Scientist: The target is a bacterial citrate lyase holo-[acyl-carrier protein] synthase.

Its sequence is: MCSLLFEGPEVSLAEVLAAREQRAKRQKELLESAPQYTLLSATMNIPGPVKTSDELEAVFKSLTDEVERAVADAFSFLHLYRNEKTGYEYFLLLPLKKEELKKRMVALEERHPYGRLADLDVLWLEAGEVQSISREALGYPRRRCFLCDKEAKLCGRSRTHSVEAIQQKINELVSKGRMQADD

The starting minibinder, 68 residues long, is: MKLPNFSLTIYIDGDGVDYAPILKSGKPVSKEFNEIAKKIAMLIAADKNFSKKPYDLAEEATELIKKQ

Co-folded model of the target and the binder:
């Protein structure tokens, strides 16, 4: 089946990089406005120039719905959804400690059918600077490449896999997840 | 430090902004509270002019809830 996941507006590399810069500024501003909170900043790792589509929106909603359930006990202050052509963004400001939030997000990334696509960052403000906590800091292994068993960062930098190969794997993942979530 | 007795969901889709405040008590949102929630949502949506002002408005909304 031809993929509808990647049928959407195309964005340039320059637009993607600008969006990353704006997201970093947004993260800092949210934390400065509520420095007593921990920030969850969620995006998806989507290859190629199409970052949004109706089907990718549904994938992201499935991920954010599970995040909402995973932290429902915390009574979050802010739930922010941004739909930009450069990608979907989701933010929570909530009173969970950074280590506890990170443990829950790692568990979600590992159990969710679309978790391999998720980038669930846990951030806080310390001495005026945005800080993050890694999986490794909590004793979890680093993330693995989607297509092979190497570290995702190293595999991506070497361009071991084509965009098309990664997109095909994403299609397979989403197709499986739809069958599992059909209840 | 005080934790607010409400949450605010904000949806930003291009130039469109929607918002939905929810009180922790489950009580209906007053018109005055809704105006504060709208101000918070618009400040958060306005990139690069973002300041600590959204939190100040959240504190004002918290005090309004206590009077209900």
């Amino acid at each position: 089946m031809c993929s509808l996941l990647f049928e959407g507006p195309e964005v340039s590399l320059a637009e993607v990089l600008a969006a990353r810069e704006q997201r970093a500024k947004r993260q800092k501003e949210l934390l400065e406005s509520a420095p007593q909170y921990t920030l969850l900043s969620a995006t998806m790792n989507i290859p190629g120039p199409v970052k949004t589509s109706d089907e990718l929106e549904a994938v992201f909603k499935s991920l954010t719905d599970e995040v909402e359930r995973a932290v429902a006990d915390a009574f979050s202050f802010l739930h922010l959804y941004r739909n930009e052509k450069t990608g979907y963004e989701y933010f929570l400001l909530l009173p969970l400690k950074k280590e506890e939030l990170k443990k829950r997000m790692v568990a979600l990334e590992e159990r969710h059918p679309y978790g391999r696509l998720a980038d669930l960052d846990v951030l806080w403000l310390e001495a005026g600077e945005v800080q993050s906590i890694s999986r490794e800091a909590l004793g979890y292994p680093r993330r693995r490449c989607f297509l092979c068993d190497k570290e995702a960062k190293l595999c991506g930098r070497s361009r071991t896999h084509s965009v098309e190969a990664i997109q095909q794997k994403i299609n397979e993942l989403v197709s499986k997840g739809r069958m599992q979530a059909d209840d | 430090m005080k934790l607010p007795n409400f949450s605010l969901t904000i949806y930003i889709d291009g130039d469109g902004v929607d918002y939905a405040p929810i009180l922790k008590s489950g009580k209906p949102v007053s018109k005055e509270f809704n105006e504060i929630a709208k101000k918070i949502a618009m400040l958060i949506a306005a990139d690069k002019n973002f300041s600590k002002k959204p939190y100040d408005l959240a504190e004002e909304a918290t005090e309004l809830i206590k009077k209900q």

Where do they meet?

Colleague: The binder's first strand pairs with the target strand running from F77 to N83. Its second helix and the preceding loop face the target helix bearing Q22, R26, E29, L30 and S33. These structures, and the effect of every substitution, are computed predictions rather than measurements.

Scientist: With that as the baseline, what does E60Q do?

Colleague: Binder E60, in the second helix, has no lasting contact with the target. The modelled interface is essentially unchanged. Glutamine makes no stable contact either, and although binder D47 loses its salt bridge to target R82, no cost is evident.

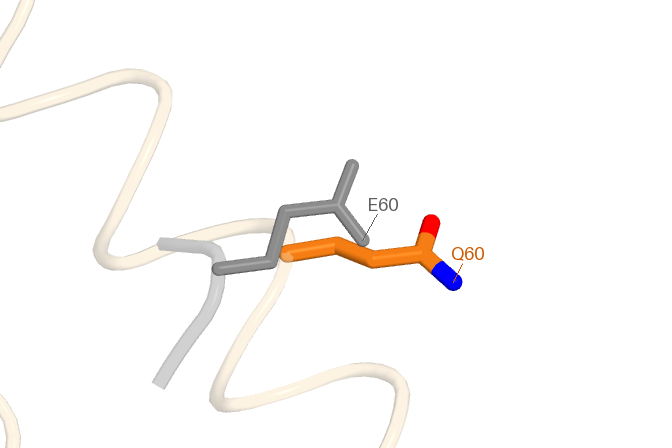
E60Q has no target residue near enough to draw; close-ups show the old side chain in gray, the new in orange and target residues in blue. In every panel, a dashed line is a polar contact in that particular model; the description keeps to bonds found in a majority of the models.

Scientist: What about L8K+D47E?

Colleague: Binder L8, in the first strand, forms backbone hydrogen bonds with target F77 and H79, while loop residue D47 forms salt bridges with target R26 and R82. The pair is computed to be strongly unfavorable. The binder can no longer be placed reliably. A charge beside hydrophobic target L78 may disturb strand pairing, but neither substitution is tested alone.

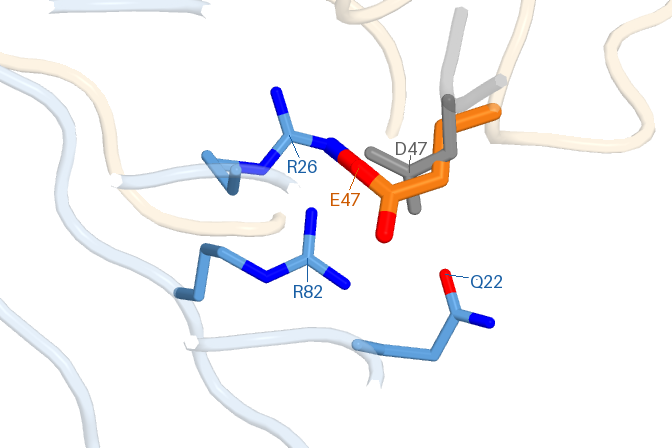
D47E with target Q22, R26 and R82.

Scientist: And V29P+K48E?

Colleague: Both binder residues lie in loops, without consistent target contacts. The computed effect is neutral, so the baseline stays. E48 grazes target E29, and binder D47 again loses its bridge to target R82.

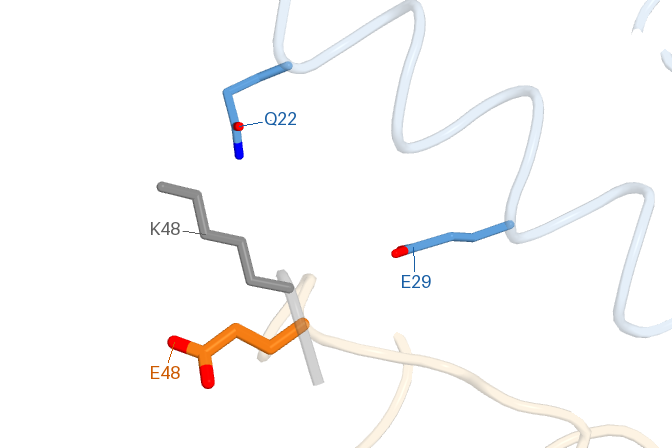
K48E with target Q22 and E29.

Scientist: How does S51G fare?

Colleague: Binder S51, early in the second helix, only brushes target S33. The modelled interface improves, and this variant becomes the baseline. Glycine lightly touches target E29 and S33. Binder D47 gains a hydrogen bond to target Q22, and binder F50 a backbone hydrogen bond to target E29, though D47 loses its bridge to target R82 and binder Y55 releases target Q36. Removing the side chain may let the helices settle together differently.

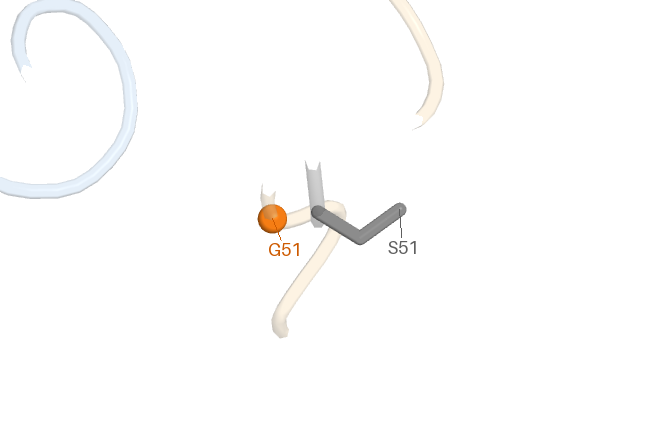
S51G, with no target residue near enough to draw.

Scientist: What happens with G14Q?

Colleague: Binder G14, in the loop after the first strand, skims target N83. This makes little difference to the prediction, and the baseline holds. Glutamine remains just as peripheral, while binder D13 loses a hydrogen bond to N83.

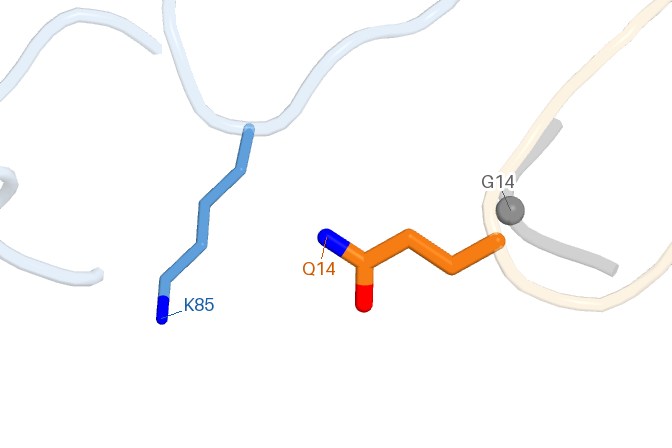
G14Q with target K85.

Scientist: And L23K+F50M?

Colleague: Binder L23, in the second strand, grazes target F75. F50, in the second helix, rests against target E29 and L30, with a backbone hydrogen bond to E29. Here the modelled interface deteriorates. Lysine still grazes F75, and methionine keeps the packing but loses the hydrogen bond. A rigid ring may seat the helix better than a flexible chain, although L23K could also be responsible.

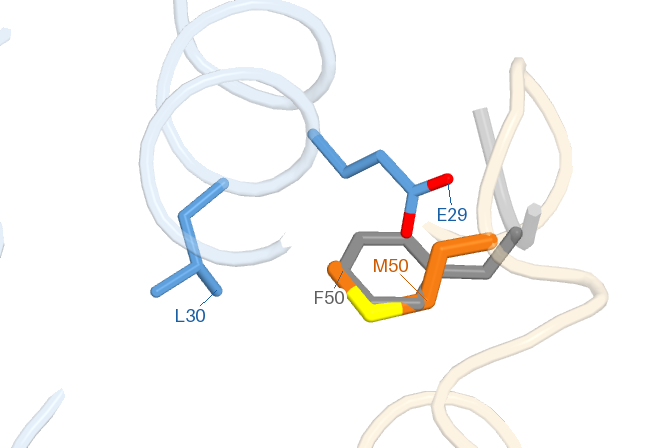
F50M with target E29 and L30.

Scientist: What does D13N+I65Q do?

Colleague: Binder D13 ends the first strand, lying against target N83 and hydrogen bonding to it. I65, in the second helix, has no regular target partner. The variant is computed to be highly unfavorable. Asparagine scarcely reaches N83, binder D47 loses its hydrogen bond to target Q22, and binder Y55 stops packing against target S33. The strand end may loosen, or a polar residue at 65 may unsettle the binder's own fold.

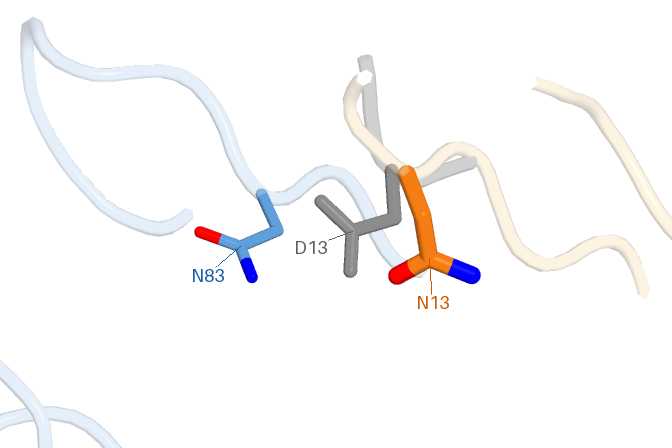
D13N with target N83.

Scientist: How about Y55T?

Colleague: Binder Y55, in the second helix, leans on target S33 and A34. The modelled interface holds level, and the baseline keeps tyrosine. Threonine hydrogen bonds to the backbone of S33, perhaps compensating for the lost ring packing.

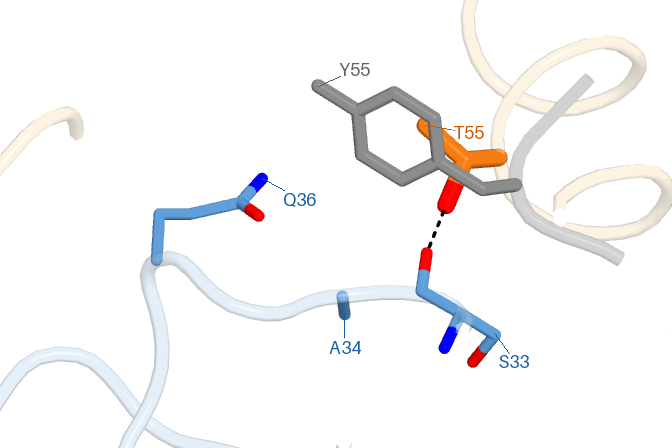
Y55T with target S33, A34 and Q36.

Scientist: And L8F+A45L?

Colleague: Binder L8 pairs with the backbone of target F77 and H79, while A45, in the first helix, just reaches target R82. The modelled interface deteriorates sharply, leaving no dependable arrangement to inspect. Both side chains grow, so either could cause crowding. Position 8 may tolerate neither charge nor extra bulk, but both variants there carry a second substitution.

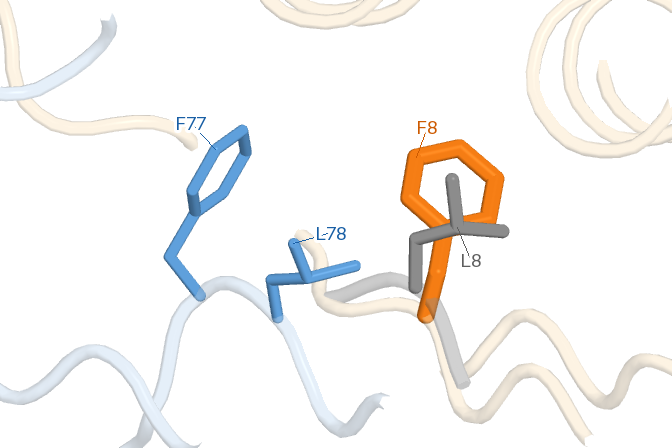
L8F with target F77 and L78.

Scientist: What comes of A58L?

Colleague: Binder A58, in the second helix, sits against target F77. The substitution is computed to be neutral and is not kept. Leucine reaches target S33 as well. Binder K2, L8 and P54 gain contacts with target Y37, L78 and S33 respectively, while binder I44 loses its packing against L78. The contacts don't explain the lack of benefit.

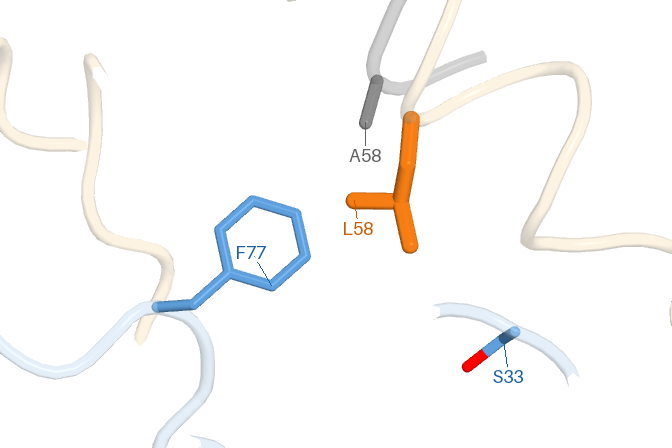
A58L with target S33 and F77.

Scientist: And L3F?

Colleague: Binder L3, in the N-terminal loop, lies against target Q36 and Y37. The prediction hardly moves, so leucine stays. Phenylalanine keeps both contacts and adds target P95, and binder K2 gains a backbone hydrogen bond to Q36. This edge seems to accommodate either hydrophobic side chain.

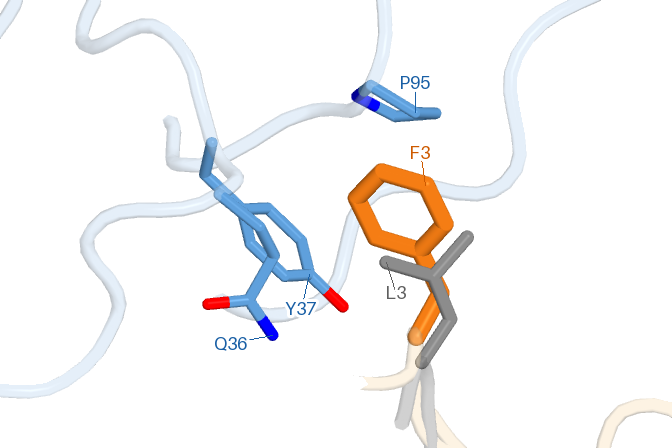
L3F with target Q36, Y37 and P95.

Scientist: How does M1N+I12T compare?

Colleague: Binder M1 brushes target Q36. I12, in the first strand, packs against target L80 and R82 and pairs with the backbone of Y81 and N83. The modelled interface is comparable to the baseline, which stands. Asparagine finds no stable partner, threonine loses the packing, and binder D13 loses its hydrogen bond to target N83. The backbone pairing survives, which may explain the tolerance, since threonine also suits strands.

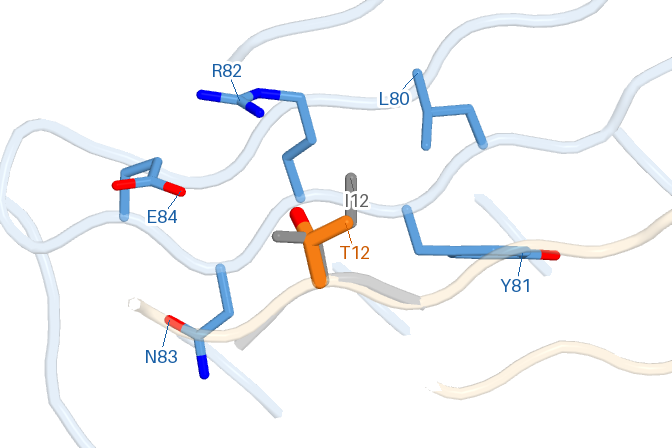
I12T with target L80, Y81, R82, N83 and E84.

Scientist: What about F6Y+I10K?

Colleague: Both are in the binder's first strand. F6 contacts target F77, while I10 nestles against target L78 and L80 and pairs with the backbone of H79 and Y81. This combination is computed to be very unfavorable, with no trustworthy placement of the binder. Burying lysine against two leucines is a plausible cause, though tyrosine's added hydroxyl cannot be excluded.

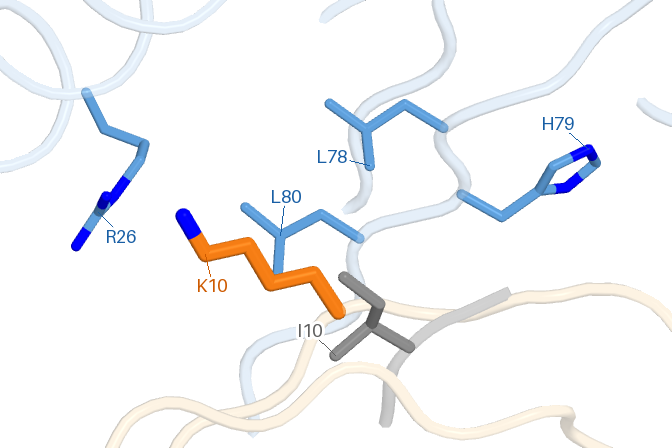
I10K with target R26, L78, H79 and L80.

Scientist: And D47E+P54V?

Colleague: Binder D47 now hydrogen bonds to target Q22 and forms a salt bridge with R26. Binder P54, in the second helix, grazes target S33. The pair is computed to be favorable and becomes the baseline. Glutamate gives up Q22 but bridges both target R26 and R82, and valine packs against S33. Binder M1 and L8 gain packing with target K97 and L78 respectively, and binder K2 gains a backbone hydrogen bond to target Y37.

Replacing proline may regularize the helix, and the longer acid may reach both arginines more easily. Since glutamate is acceptable here, L8K looks the likelier culprit in L8K+D47E.

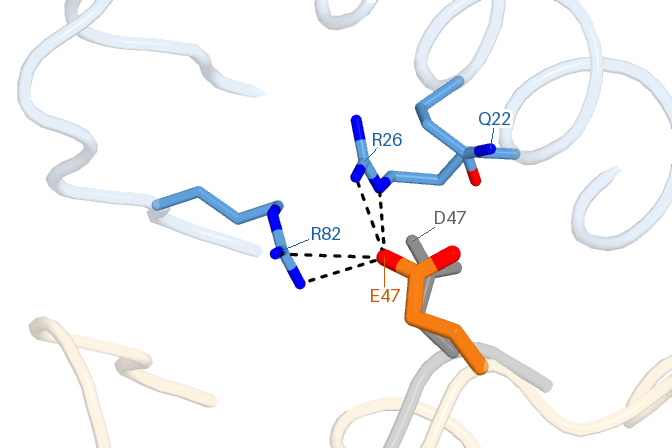
D47E with target Q22, R26 and R82.

Scientist: What does P4L+E47D do?

Colleague: Binder P4, in the N-terminal loop, touches target Y37, F75, F77 and P95, while E47 bridges the two target arginines. The modelled interface neither improves nor deteriorates appreciably, so the baseline remains. Leucine retains Y37 and F77 and adds a backbone hydrogen bond to Y37, while binder M1 loses target Y37, L96 and K97. Aspartate holds both salt bridges and regains target Q22. Either acid therefore seems adequate, which points toward P54V for the preceding gain without isolating it.

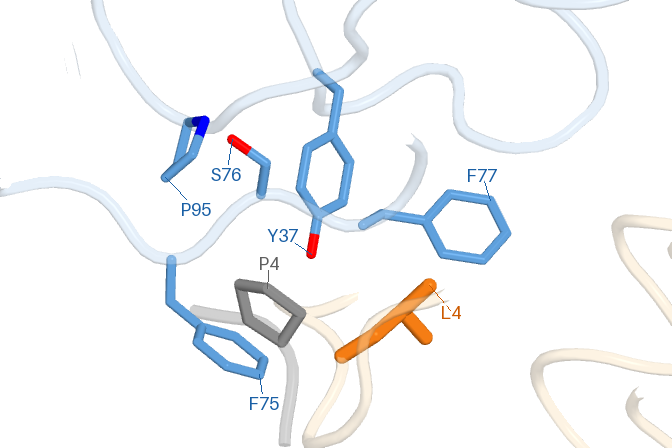
P4L with target Y37, F75, S76, F77 and P95.

Scientist: Which design is best overall?

Colleague: The one carrying D47E+S51G+P54V, whose predicted interface is confident and far better than the starting one.

Its sequence is: MKLPNFSLTIYIDGDGVDYAPILKSGKPVSKEFNEIAKKIAMLIAAEKNFGKKVYDLAEEATELIKKQ

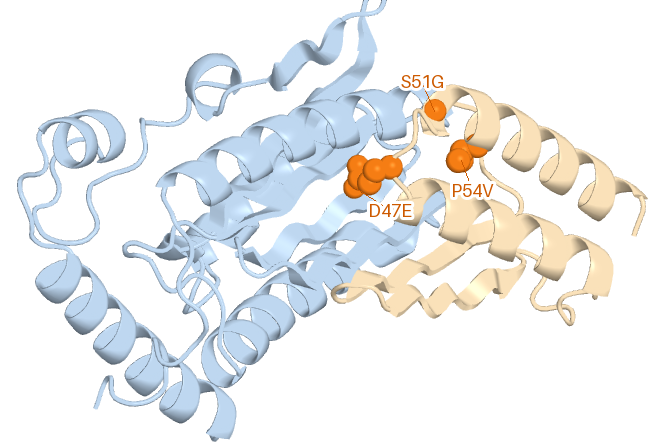
The final complex, with the target pale blue, the binder pale orange and side chains that differ from the start as orange spheres.

Scientist: So what does this target want from a binder?

Colleague: The predictions favor a strand that pairs with target F77 through N83, using the backbone of binder positions 8, 10, 12 and 14. Aliphatic side chains at 8 and 10, alongside binder I44, cover target L78 and L80, while position 12 tolerates threonine. They also favor an acid at binder 47 facing target R26 and R82, phenylalanine at 50 against target E29 and L30, glycine at 51, and probably valine at 54 against target S33. Binder positions 3, 55 and 58 are more permissive.

The predictions argue against lysine at binder 8 or 10, extra bulk at 8 and 45, and disturbing binder D13 or F50, though each of these warnings rests on paired substitutions.